Designing a nanobody against a DUF4065 domain-containing protein

The target is a DUF4065 domain-containing protein from Thermoprotei: MSLISLEKLIGYIVSRLGCVHPYRVSRILMLISWRFKEVYNKDLVCFTVEGFEAGYYIPEVSDVIKEGVKKDSCYKRDEVRRCAYYTCGSVDIEDVSIKKIVDSVIEQTKDLGDTDLNRLVIKDPRYNDVLKRKNICT

The starting nanobody, numbered sequentially along its chain, is: QVQLQESGGGLVEAGGSLRLSCLGSGLFSDINALGWFRQAPGKEREFVASIFGSDGDTNYADSVKGRFTISRDNAKNTVYLQMSSLKPEDTAVYYCAGITGDDKLVWGQGTQVTVSS

A model of the two together, with the target as the first chain:
């Protein structure tokens, strides 16, 4: 069972990052999920994982952002830069324990390029199990 | 928008070599992770090799380590699979796949490799 809605968490991440590729959101989300589980031994959010040894995607991330752009609801896409940005002001995560983990991961990854960010996920020992299960906690 | 097209398959004798190519069209720079998979008749598609980023970090299935090499040429929008010491068990349709910056999995249509004994 999720402790925060996936839609809210995605919105927070995008609002903090500016114009961002969904690829980055998926990696940050995975790292947040793992870090929260490490610290609190609980599942923060659940999602589907599709991919292989060199990379993956989270269908729910693409769906939330794509639908938000399509409905003109809190997301817009920059077609030249091929990134998405959040348009509904700031998102607030009221739970301090959740916010601390989320902000820590965002801060630790903000200066990493896409290749290094992907490396953090796919080189983690937990990644192979996630590929076999095709999910986090679902 | 991104499309992948495999080529280079064919019939080869055991012990021989082939080089498969995967040409990307559209915004190829969007693809951060690329891989080769194969599917033999009556079997599930299986991982063969992968490469990600411009740094060329690679992984291989145990069954092909030492015999196959994956590489990438960004200037030509192409990923290669150099296959050597081919065995009849390598017979399969080989597929190229990639994960794009839009967080999508893209597949090619496949190329047949047949290894005769």
């Amino acid at each position: 069972m999720s402790l925060i809605s996936l839609e809210k968490l995605i919105g927070y991440i995008v609002s903090r990052l500016g114009c961002v590729h969904p690829y980055r959101v998926s990696r940050i989300l995975m790292l947040i999920s793992w870090r929260f589980k490490e610290v609190y031994n609980k599942d923060l959010v659940c999602f589907t994982v599709e991919g292989f040894e060199a990379g993956y995607y989270i269908p729910e991330v693409s769906d939330v952002i794509k639908e938000g752009v399509k409905k003109d609801s809190c997301y817009k896409r920059d077609e030249v830069r091929r990134c998405a940005y959040y348009t509904c002001g700031s998102v607030d995560i009221e739970d301090v324990s959740i916010k601390k983990i989320v902000d820590s991961v965002i801060e630790q990854t903000k200066d990493l390029g896409d290749t290094d960010l992907n490396r953090l996920v796919i080189k983690d020992p937990r990644y192979n199990d996630v590929l076999k299960r095709k999910n986090i906690c679902t | 928008q991104v499309q992948l097209q495999e080529s280079g398959g064919g019939l080869v004798e055991a012990g021989g070599s082939l080089r498969l190519s995967c040409l990307g069209s559209g915004l190829f720079s969007d693809i951060n992770a690329l891989g080769w998979f194969r599917q033999a008749p009556g079997k599930e598609r299986e991982f063969v090799a992968s490469i990600f980023g411009s740094d060329g970090d690679t992984n291989y299935a145990d069954s092909v380590k030492g015999r196959f090499t994956i590489s990438r040429d960004n200037a030509k929008n192409t990923v290669y699979l150099q296959m050597s010491s081919l065995k009849p068990e390598d017979t399969a349709v080989y597929y190229c796949a990639g994960i794009t910056g839009d967080d999508k999995l893209v597949w090619g249509q496949g190329t047949q490799v047949t290894v005769s004994s």

Every structure and every effect on binding described here is a computed prediction, not a measurement.

1. F52Y+D57Y, in the binder's CDR2, is predicted to impair binding severely. Originally, binder F52 rests against target T115, R119 and I122, while binder D57 forms a salt bridge with R119. Losing that charge pair may contribute, but the candidate has no reliable docked model, and the two changes cannot be judged separately.

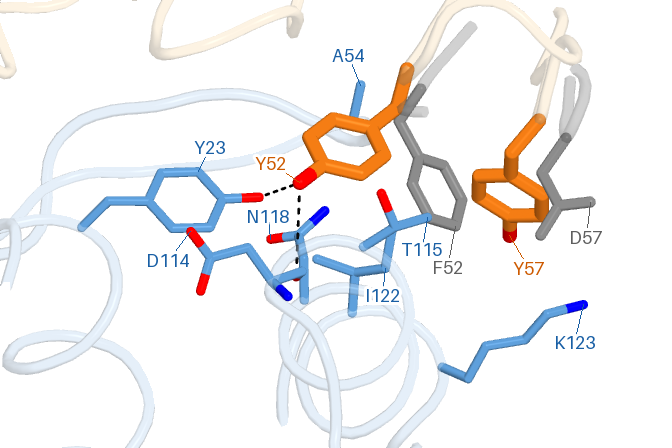
F52Y+D57Y is shown near target T115, N118 and I122, with old side chains gray, new ones orange and target residues blue. Dashes in these pictures mark polar contacts in a single prediction; the discussion ignores those that don't recur across predictions.

2. D103G, in CDR3, is predicted to impair binding. The aspartate lies against target P22, Y23 and Y57, pairs with R27, and hydrogen-bonds to S26 and the I58 backbone. Glycine has no side chain to offer, which probably matters in this version of the binder, though its placement is uncertain.

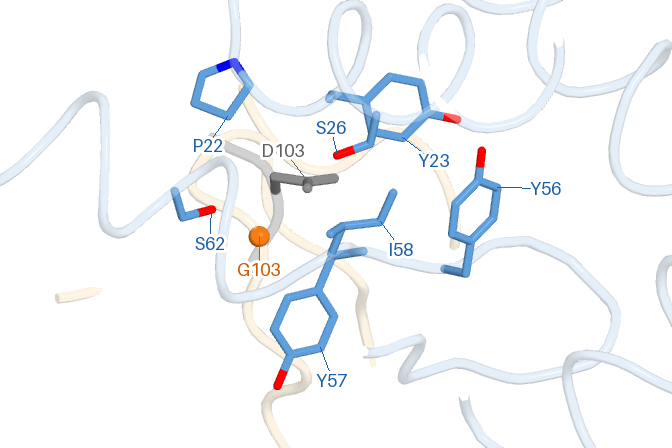
D103G is shown with target P22, Y23, S26 and Y57.

3. S54D+D103R is predicted to impair binding greatly. Binder S54, in CDR2, has no consistent partner, whereas D103R puts a long, positive side chain where an acid paired with target R27. Repulsion or crowding is plausible, but no dependable pose emerges. The starting sequence remains the working design.

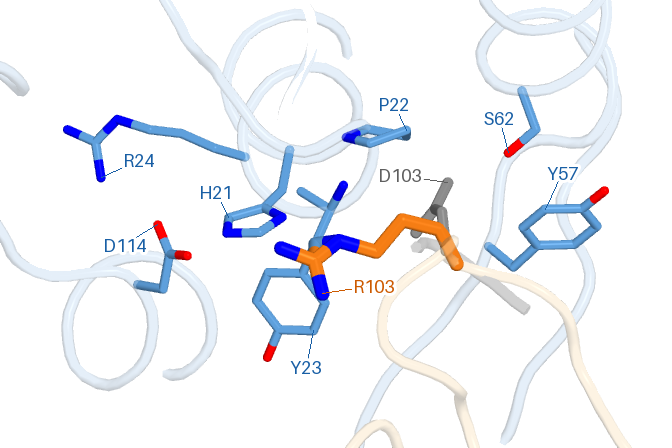
D103R appears beside target P22, Y23, R24 and Y57.

4. F52L is predicted to improve binding and enters the working design. The smaller leucine keeps contact with target I122 and exchanges T115 and R119 for A54. Binder D57 gains a salt bridge to target K123, while binder L105 loses touch with target F52. Removing the ring may let CDR2 settle more comfortably.

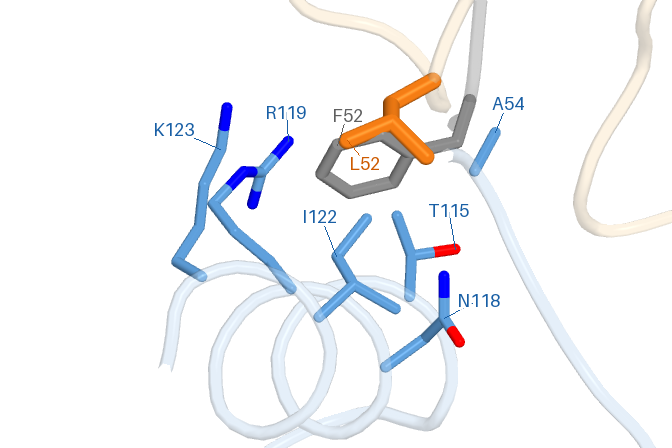
F52L is shown among target A54, T115, R119 and I122.

5. D103G, now alongside L52, is predicted to impair binding sharply. The aspartate still holds its polar links to target S26, R27 and the I58 backbone, and without it the binder cannot be placed with confidence. CDR3 appears to depend on this side chain at this stage.

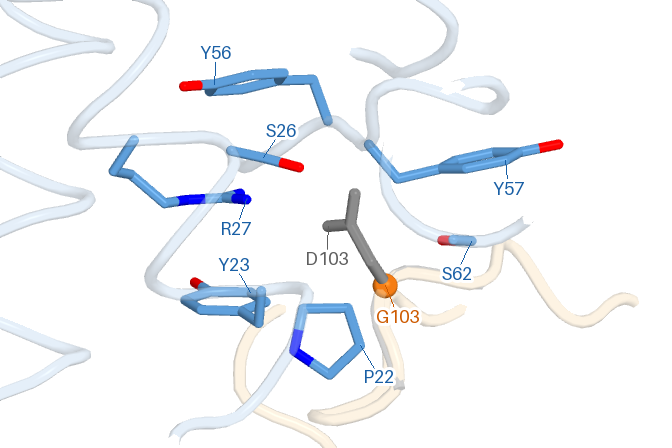
D103G appears with target Y23, S26, R27 and Y57.

6. L52Q+G101L is predicted to improve binding, and both changes are kept. Binder position 52 shifts from target A54 and I122 to T115 and N118, polar neighbours suited to glutamine. In CDR3, L101 preserves glycine's backbone hydrogen bond to target Y23 and adds contact with H21, Y23 and D114. Either change could supply the gain.

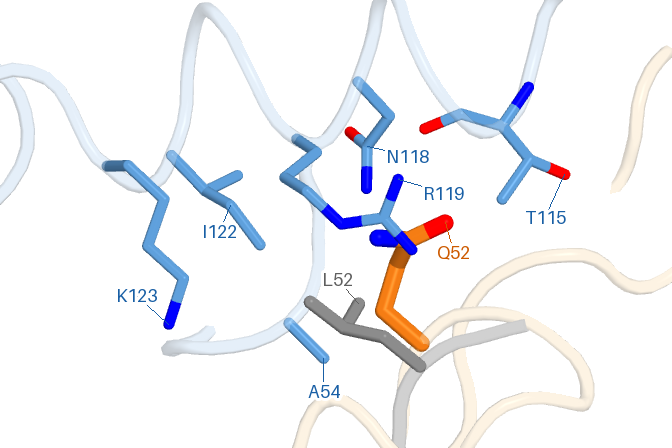
L52Q is shown near target A54, T115, N118 and I122.

7. I99S+K104F, both in CDR3, is predicted to impair binding heavily. Binder I99 nestles among target Y23, F52, G55, Y56 and Y57, whereas serine only grazes Y23. Binder F104 meets target Y57 more fully than lysine did, and binder D55 gains a salt bridge to target R119, but these seem unable to offset emptying an aromatic patch.

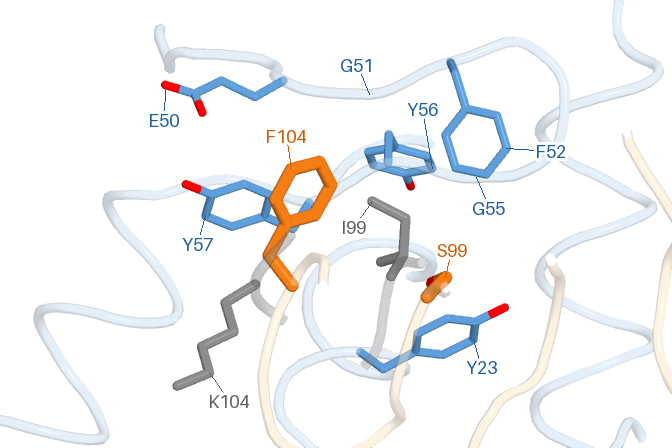
I99S+K104F is shown against target Y23, F52, Y56 and Y57.

8. I99L+L105H is predicted to impair binding strongly. Leucine retains most of isoleucine's partners but loses target F52, and binder D103 loses its bond to the target I58 backbone. In CDR3, H105 still touches target F52 and Y57, though with a more polar side chain. Altered branching at 99, polarity at 105, or both may be responsible.

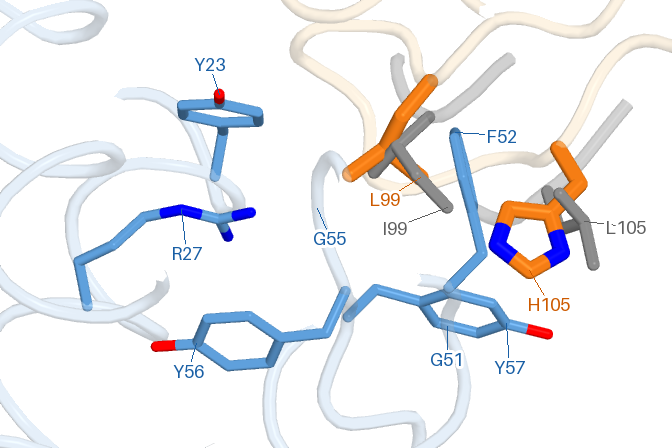
I99L+L105H appears with target Y23, F52, G55 and Y57.

9. L27V+L34F, in CDR1, leaves predicted binding about the same and is not adopted. Valine leans on target R82 as leucine does, and binder position 34 only skims target F52 and A54 with either side chain.

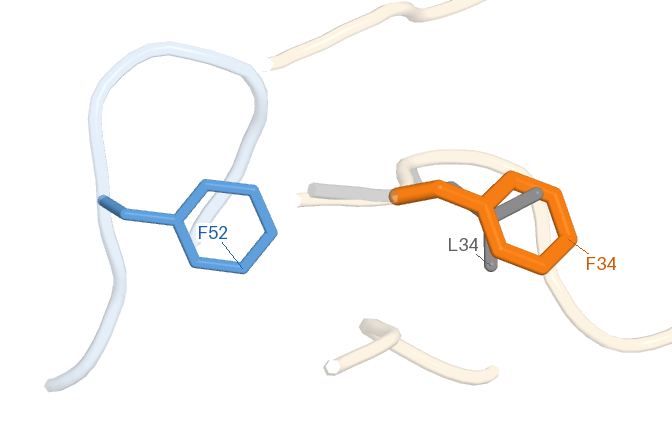
L34F is shown with target F52.

10. L27Y+K104Y is predicted to improve binding and becomes the working design. Binder Y27 stays against target R82, where a ring could favor the arginine's flat, charged end. Binder Y104, like the lysine, only brushes target Y57, while the binder's D103 backbone gains a hydrogen bond to target S62. These modest differences do not reveal which change helps.

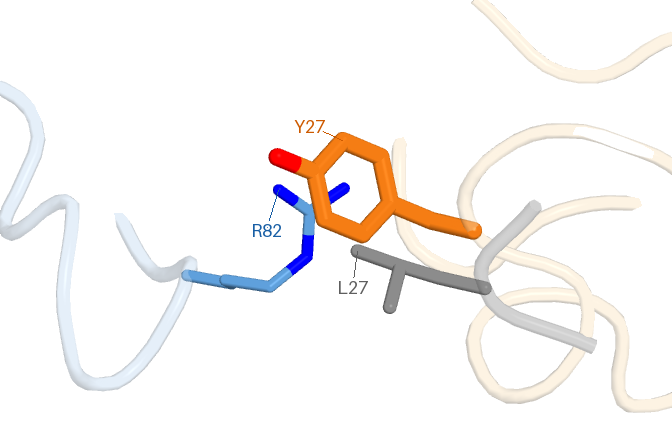
L27Y is shown beside target R82.

11. I99G+L101T is predicted to impair binding by a wide margin. Glycine gives up all of isoleucine's steady contacts with the target's aromatic patch. Binder T101 keeps target H21 and the backbone bond to Y23 but no longer lies against that tyrosine. Hydrogen bonds from binder Q52 to target N118 and binder D103 to target S62 also disappear. Lost hydrophobic contact is a likely cause.

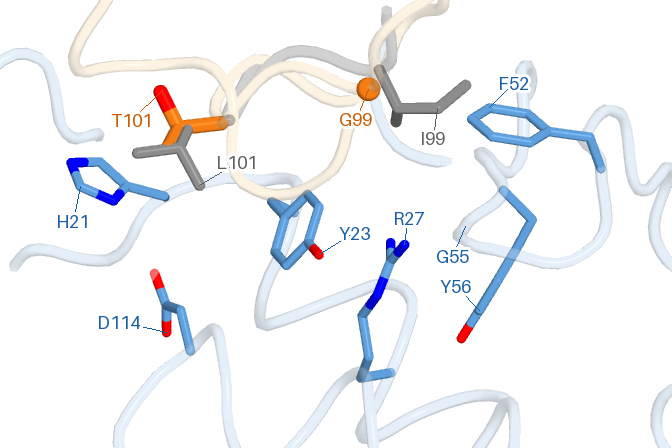
I99G+L101T appears among target H21, Y23, F52 and Y56.

12. With L34M, predicted binding is essentially unchanged, and the working design stands. Methionine, like leucine, hardly reaches target F52 and A54. Binder N32 and L101 pick up contacts with target T115 and D114, respectively, without evident benefit.

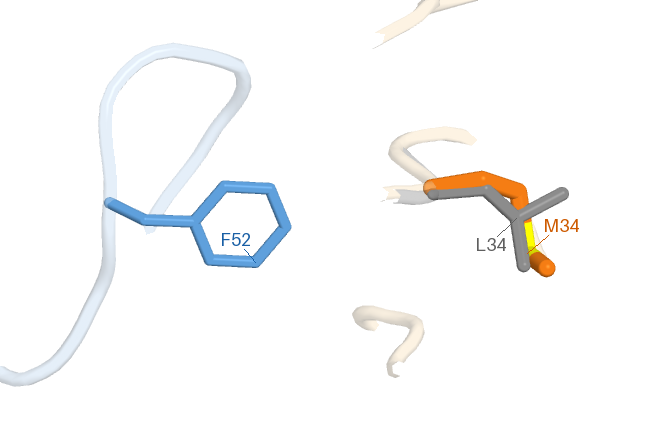
L34M is shown with target F52.

13. A33S+L34M+L105W is predicted to improve binding, and all three changes carry forward. In CDR1, S33 keeps alanine's contact with target A54, reaches F52, and hydrogen-bonds to Y23 and the A54 backbone. Binder W105 spreads over target G51, F52 and Y57, where leucine now met only Y57, while binder M34 stays peripheral. Binder D103 loses its links to target R27, I58 and S62, suggesting that other positions now bear more of the load.

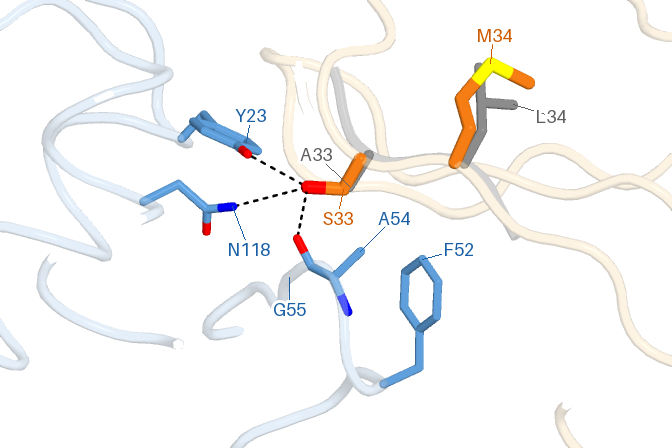
A33S+L34M is shown near target Y23, F52 and A54.

14. S33I+D55N+D102T is predicted to impair binding severely. Isoleucine still touches target Y23 and A54 but lacks serine's hydrogen bonds. Neutral N55 and T102 forfeit salt bridges to target R119 and R77, respectively, leaving only glancing contacts. Any of these polar losses could contribute.

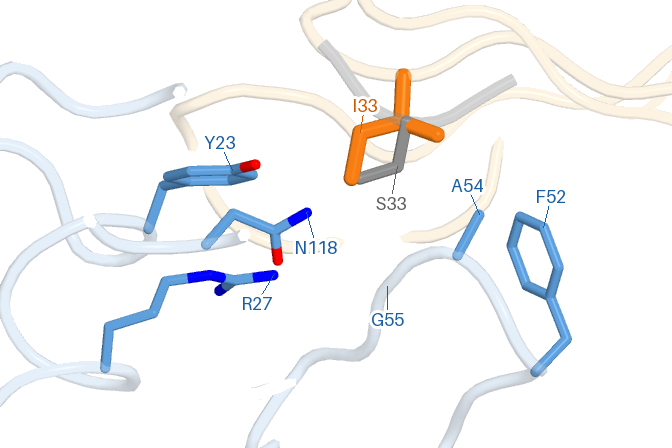
S33I appears with target Y23, F52 and A54.

15. N32L+D103G is predicted to improve binding and joins the working design. In CDR1, L32 rests on target Y23 without asparagine's hydrogen bonds to Y23 and T115. Glycine sheds aspartate's contacts with target P22, Y23, S26 and Y57, but the backbones of binder D102 and G103 now bond to target S62. Unlike in candidates 2 and 5, the aspartate has already lost its salt bridge, so removing it may cost less. N32L may also compensate.

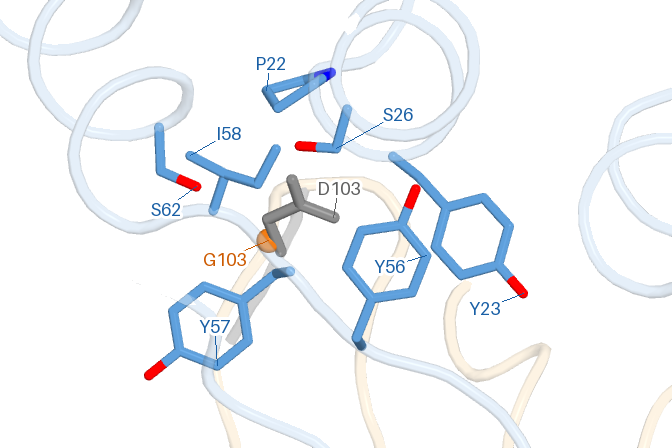
D103G is shown with target Y23, S26, Y57 and S62.

16. L32F+Y104L is predicted to impair binding. Binder F32 extends beyond target Y23 to D114 and T115, while binder Q52 loses its hydrogen bond to the T115 backbone. Binder position 104 remains at the fringe of target Y57. The larger ring may disturb its neighbours, although losing the tyrosine could also matter.

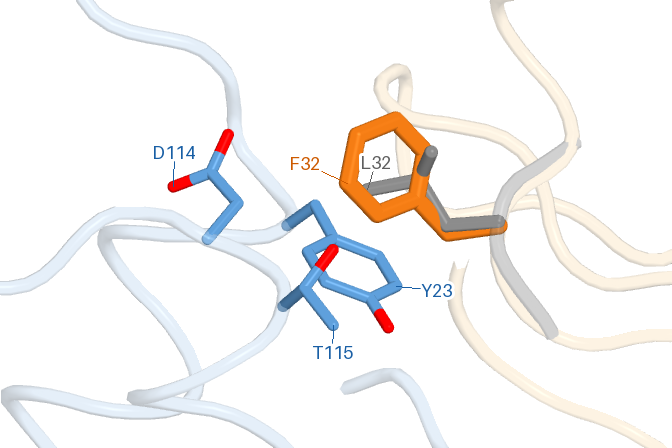
L32F appears beside target Y23, D114 and T115.

Candidate 15 is the best design overall, with a confidently modelled interface and far better predicted binding than the start. It carries L27Y+N32L+A33S+L34M+F52Q+G101L+D103G+K104Y+L105W: QVQLQESGGGLVEAGGSLRLSCLGSGYFSDILSMGWFRQAPGKEREFVASIQGSDGDTNYADSVKGRFTISRDNAKNTVYLQMSSLKPEDTAVYYCAGITLDGYWVWGQGTQVTVSS

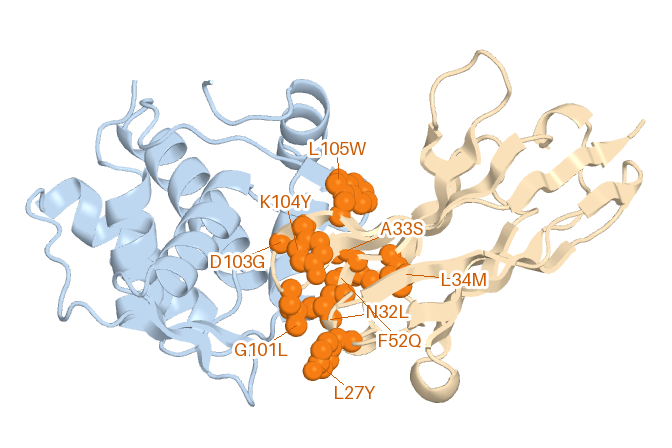
The whole final complex shows the target in pale blue and the binder in pale orange, with side chains that differ from the start as orange spheres.

The predictions favor a binder that covers target Y23, F52, Y56 and Y57 with well-fitted hydrophobic side chains. Binder I99 appears central, supported by L32, L101, W105 and framework F37 and F47. Polar partners complete the fit: a small hydroxyl at binder 33 for target Y23 and A54, an amide at 52 for target T115 and N118, and backbone bonds from 101–103 to target Y23 and S62. Acids at binder 30, 57 and 102 meet target R82, R119 and R77, respectively, and binder Y27 also lies against R82.

The predictions argue against replacing I99 or neutralizing the acids at binder 55, 57 and 102, although those changes always come with others. Binder position 34 tolerates several hydrophobic residues, while extra bulk at 32 is doubtful. Position 103 depends on context: aspartate is favored while it pairs with target R27, and glycine only in the remodelled interface, together with L32.